Changing a minibinder against a phage coil containing protein

The target is Coil containing protein from unclassified Caudoviricetes, possibly a single domain of it.

Target sequence: MARTTVNTTDTYQEIAAGRCVITVIRSGRYYFNDVNLDANASLSYYKAGEQVVQTEAKPTFARGAGGTVIVDQEG

Starting binder: MSEKEKKKELEKILKEMKKMGGYSKKDERIIERLLKAVENGDMKEVNRLMEKYVAPADEHDQPMPLKHEQVKDVERLLKVVKQ

Every structure here, and every gain, loss or tie, is computed rather than measured.

Problem: What does Pro65Asp, in a binder loop, do to the starting design?

Solution: It ranks worse, so the starting design remains the baseline. Pro65 rests against target Asn7, whereas the aspartate variant has no reliable bound model. A charged side chain may be a poor substitute for that nonpolar contact.

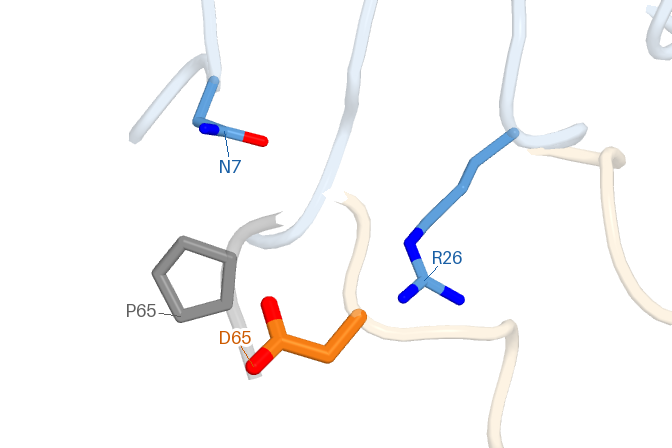
Pro65Asp overlaid on the earlier pose near Asn7 and Arg26, with the old side chain gray, the new one orange and target residues blue. Throughout, dashed lines are the polar contacts of just the one model drawn; a bond that most other predictions lack is treated as absent in the text.

Problem: How does Glu51Asp, in the binder's third helix, compare?

Solution: Predicted affinity is about the same, and the baseline stays. Glu51 lies against target Lys47 and forms a salt bridge with it. The shorter aspartate only grazes target Ser27, Tyr45 and Lys47, so the bridge appears dispensable.

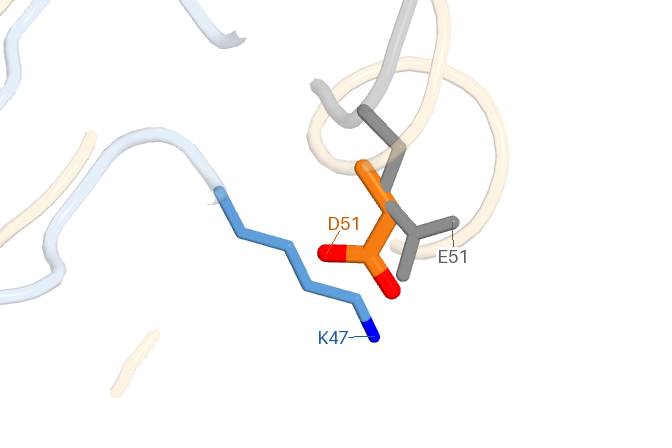
Glu51Asp beside target Lys47.

Problem: What follows from Tyr53Leu, in the same helix?

Solution: Computed binding goes up, and this becomes the baseline. Tyr53 only brushes target Arg26, and leucine makes no lasting contact. Nearby, binder Val54 gains a backbone hydrogen bond with target Ser27 and packs on Ala48, while binder Pro56 settles against Ser27. Binder Leu66 loses target Thr68. The smaller residue may let its neighbours sit better.

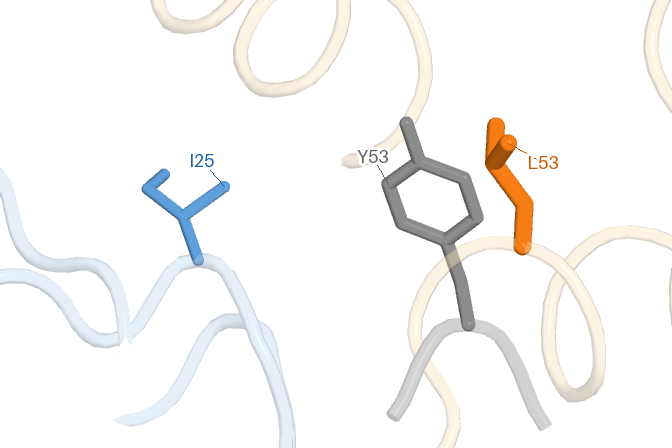
Tyr53Leu with target Ile25.

Problem: How does the design respond to Val71Asn, in its fourth helix?

Solution: It ranks far worse, and the change is dropped. Val71 sits among target Thr5, Ile25, Thr68 and Ile70, and with asparagine no dependable complex is predicted. This largely nonpolar patch probably offers a buried amide too few hydrogen-bonding partners.

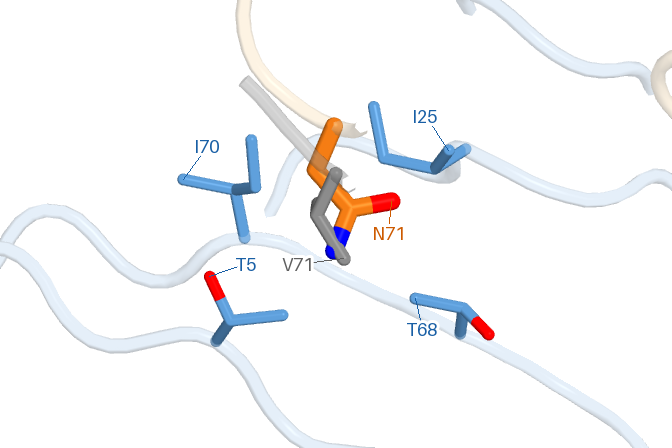
Val71Asn among target Thr5, Ile25, Thr68 and Ile70.

Problem: One helical turn along, what does Glu75Val do?

Solution: Predicted affinity is much lower, so Glu75 stays. The glutamate forms a salt bridge with target Arg3 while lying against Ile25 and Ile70. The valine variant cannot be placed with confidence, plausibly because it lacks both the charge and the reach.

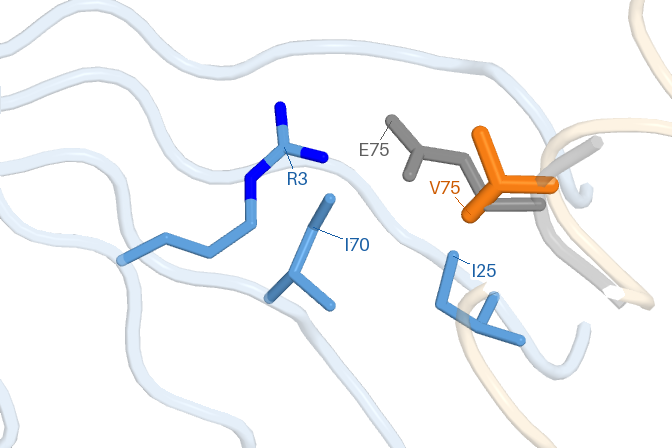
Glu75Val near target Arg3, Ile25 and Ile70.

Problem: Back in the loop, what is the effect of Pro65Leu?

Solution: The ranking is essentially level, and proline is retained. Leucine packs on target Asn7 as proline does. Elsewhere, binder Ala55 and Ala57 gain contacts with target Arg26, and Ala57 with Gly66, while binder Pro56 and Pro63 lose some of theirs. Together with the aspartate result, this suggests that nonpolar character matters more here than the proline ring.

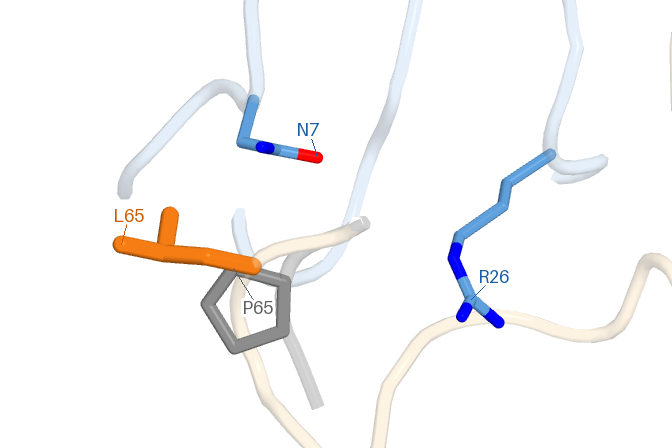
Pro65Leu near target Asn7 and Arg26.

Problem: What happens with Glu75Lys?

Solution: Computed binding goes down sharply, and the baseline holds. No credible pose remains to replace the glutamate's contacts with target Arg3, Ile25 and Ile70. Lysine has length but would bring a positive charge toward Arg3. Since valine also ranks far worse, the negative charge is likely important.

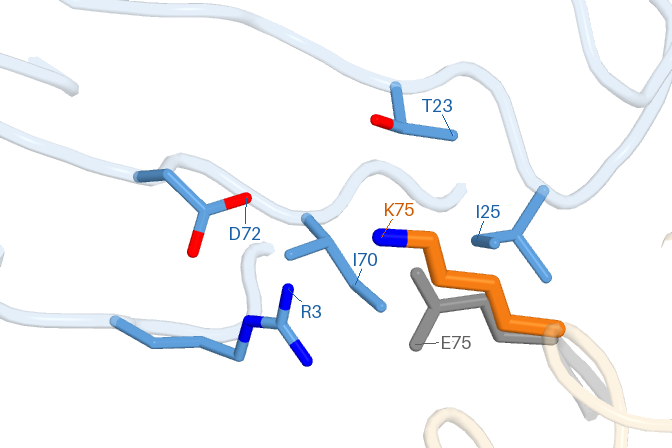
Glu75Lys with target Arg3, Thr23, Ile25, Ile70 and Asp72.

Problem: How does Val74Thr, in the fourth helix, fare?

Solution: It ranks better and is carried forward. Threonine has nearly valine's shape, with a hydroxyl replacing a methyl, and both pack on target Ile25. Binder Pro56 loses touch with target Tyr45. These contacts do not explain the gain.

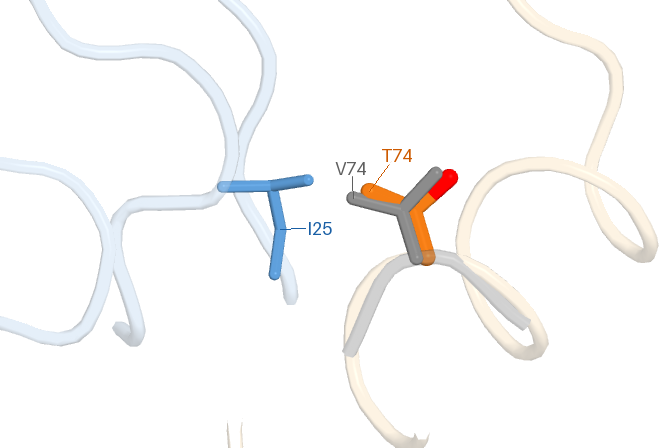
Val74Thr beside target Ile25.

Problem: What comes of combining Asp27Asn in the second helix, Gln62Met in the loop and Leu78Met in the fourth helix?

Solution: Predicted affinity is far lower, and none is kept. In the baseline, Asp27 forms a salt bridge with target Arg26, Gln62 skims Ala65 and Gly66, and Leu78 packs on Ile25 and Ala48. The variant's placement is uncertain. Losing the charge or reshaping the leucine contact could matter, but this step cannot separate the changes.

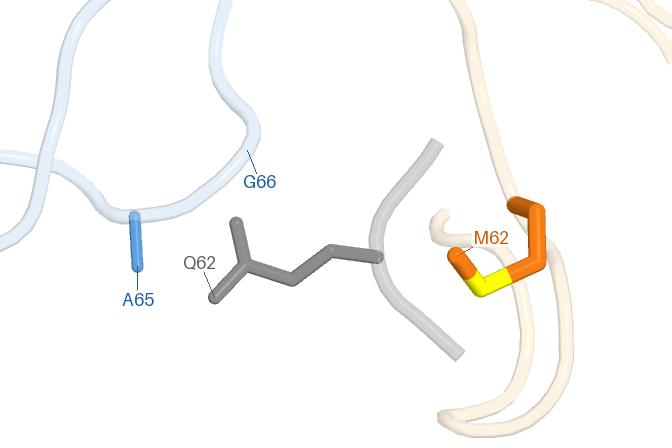
Gln62Met overlaid on the earlier pose near target Ala65 and Gly66.

Problem: What if Gln62Met comes with Leu78Phe and Lys82Glu, near the binder's end?

Solution: This set ranks much worse and is discarded. Gln62 and Lys82 make only glancing contacts, the latter with target Gly49, and the variant yields no trustworthy complex. Phenylalanine might crowd the spot on target Ile25 and Ala48 that leucine occupies, though either other change could be responsible.

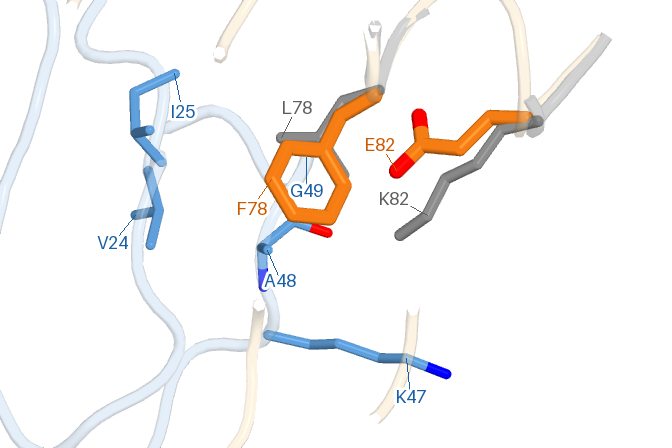
Leu78Phe and Lys82Glu overlaid on the earlier pose near target Val24, Ile25, Lys47, Ala48 and Gly49.

Problem: What does the next step, Val71Lys, produce?

Solution: Computed binding goes down steeply, leaving the baseline in place. As with asparagine, no reliable pose emerges. A long, charged side chain probably cannot be accommodated where valine meets target Thr5, Ile25, Thr68 and Ile70.

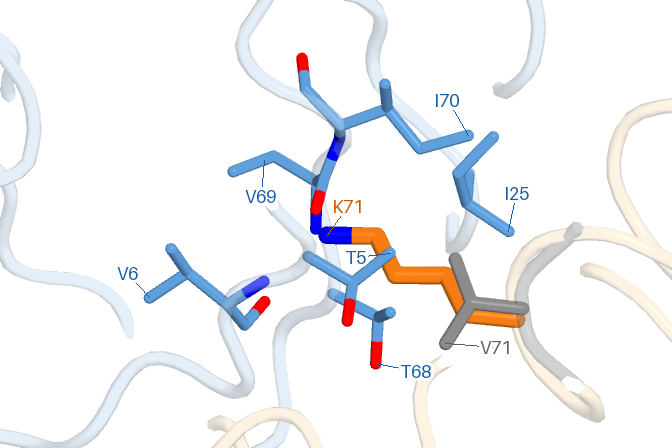
Val71Lys overlaid on the earlier pose among target Thr5, Val6, Ile25, Thr68, Val69 and Ile70.

Problem: How do Val54Phe, Leu66Gly and Leu78Gln act together, across the third helix, loop and fourth helix?

Solution: They rank far worse and are not adopted. Val54 has its backbone bond to target Ser27 and packs on Ala48. Leu66 bonds through its backbone to target Asn7 and leans on Arg26, while Leu78 covers Ile25 and Ala48. Added bulk, a missing side chain and new polarity could each disturb these contacts, and without a dependable model none can be singled out.

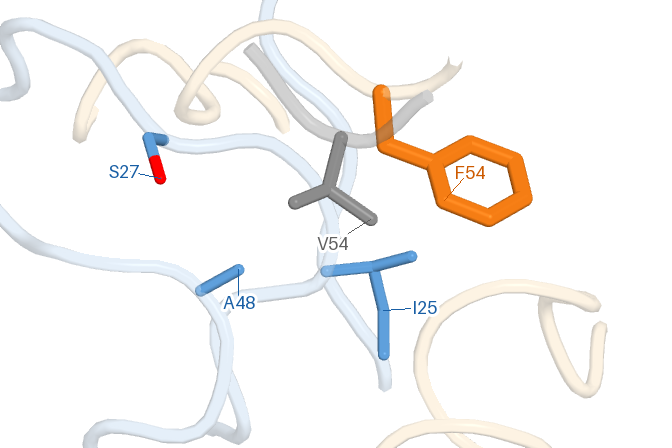
Val54Phe overlaid on the earlier pose near target Ile25, Ser27 and Ala48.

Problem: Where does Val71Ala leave the design?

Solution: Predicted affinity is higher, giving a new baseline. Alanine keeps target Thr5 and Ile70 but gives up Ile25 and Thr68. Binder Leu66 regains Thr68, and binder His68 now packs on target Arg3 and Thr4. Binder Leu78 loses Ile25, while binder Lys79 no longer sits close to the like charge of Arg3. A small nonpolar residue may let the helix seat more comfortably, which also fits the asparagine and lysine results.

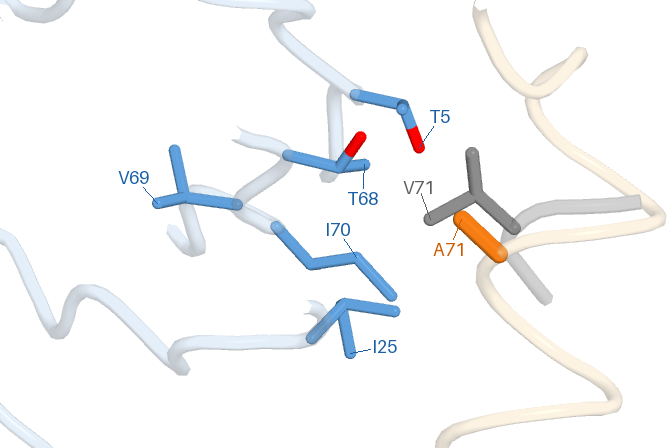
Val71Ala among target Thr5, Ile25, Thr68, Val69 and Ile70.

Problem: What is the result of Glu51Asp, Leu66Val and Lys82Ile together?

Solution: The trio ranks much worse, so the baseline is unchanged. By now Glu51 scarcely reaches target Lys47 and Lys82 has no stable contact, but Leu66 engages target Asn7, Arg26 and Thr68. The variant has no convincing pose. Glu51Asp alone was neutral in the starting design, making the shorter valine at 66 a reasonable but unproven suspect.

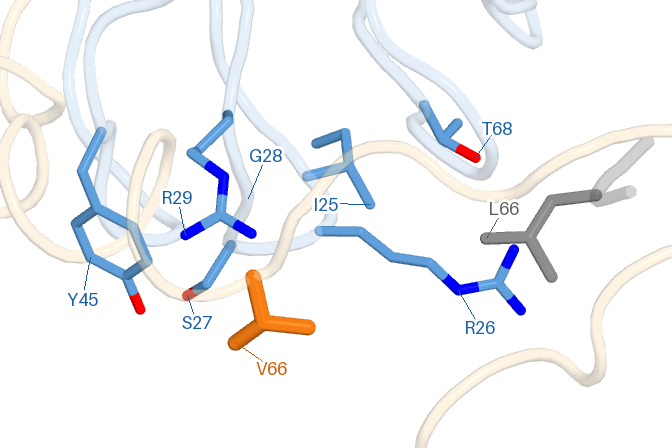
Leu66Val overlaid on the earlier pose near target Ile25, Arg26, Ser27, Gly28, Arg29, Tyr45 and Thr68.

Problem: How does the loop take Pro56Ser, Gln62Asn and Leu66Arg?

Solution: Computed binding goes down a long way, and all are set aside. Pro56 rests on target Ser27, Gln62 grazes Gly66, and Leu66 packs on Arg26 and Thr68. The variant's pose is unresolved. Arginine beside target Arg26 could be repelled, and serine could loosen the loop, but neither is tested alone.

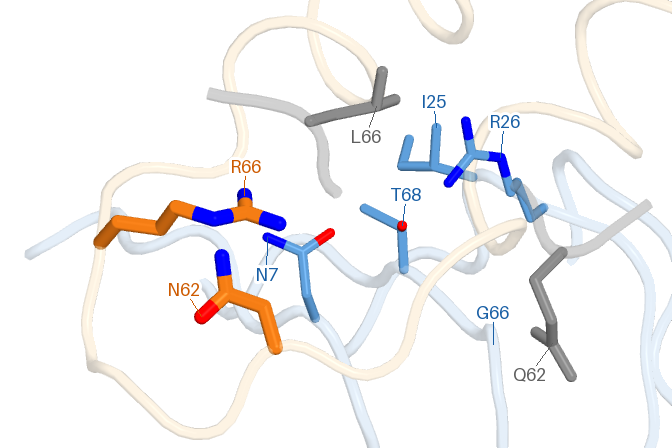
Leu66Arg and Gln62Asn overlaid on the earlier pose near target Asn7, Ile25, Arg26, Gly66 and Thr68.

Problem: What does Ala57Gln do in that loop?

Solution: Predicted affinity is much lower, and alanine stays. Ala57 fits against target Gly66, whereas glutamine holds no steady contact. Glycine allows a close approach, which a longer, polar side chain may prevent.

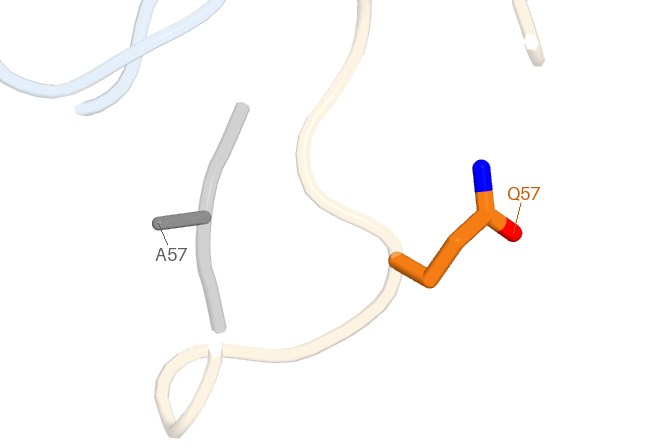
Ala57Gln, with the old binder overlaid on the new pose.

Problem: How do Gln62Lys in the loop and Asp73Leu and Thr74Ile in the fourth helix compare with the baseline?

Solution: They rank better, and all are kept. Position 62 gives up its faint contact with target Gly66, and position 73 has no lasting contact before or after. Isoleucine packs on target Ile25, as threonine does. Its larger nonpolar surface might help, but threonine outranked valine earlier, so greasiness is no simple rule, and no single change earns the credit.

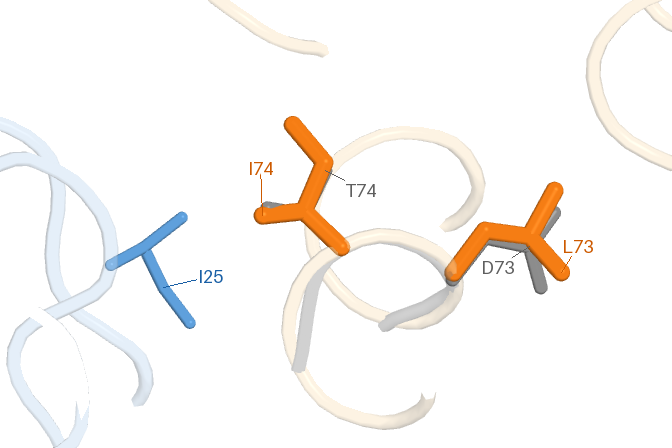
Thr74Ile and Asp73Leu with target Ile25.

This last design is the best overall. It ranks far better than the start, has a confidently predicted interface, and carries Tyr53Leu, Gln62Lys, Val71Ala, Asp73Leu and Val74Ile.

Final binder: MSEKEKKKELEKILKEMKKMGGYSKKDERIIERLLKAVENGDMKEVNRLMEKLVAPADEHDKPMPLKHEQAKLIERLLKVVKQ

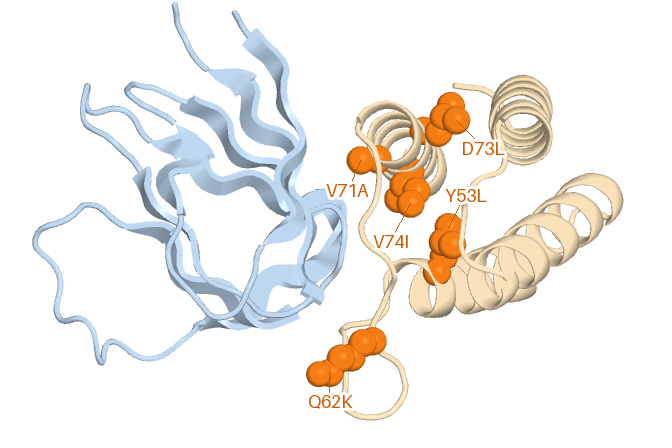
The final complex, with the target pale blue, the binder pale orange and side chains that differ from the start as orange spheres.

Along the binder's fourth helix, the predictions favor a small nonpolar residue at 71 against target Thr5 and Ile70, and glutamate at 75 to pair with target Arg3. Threonine or isoleucine at 74 suits target Ile25. Binder His68, which hydrogen-bonds to target Thr5, and Leu78, on target Ala48, complete this face, although neither is tested alone.

In the third helix and loop, they favor leucine over tyrosine at 53, alanine at 57 against target Gly66, and proline or leucine at 65 against target Asn7. Binder Val54 and Leu66 supply backbone hydrogen bonds to target Ser27 and Asn7, with Pro56 and Pro63 packing alongside. Keeping Leu66 and Leu78 looks prudent, since every combination that replaces either ranks far worse.

The predictions disfavor asparagine or lysine at binder position 71, loss of the acid at 75, aspartate at 65 and glutamine at 57. The salt bridge to target Lys47 appears optional.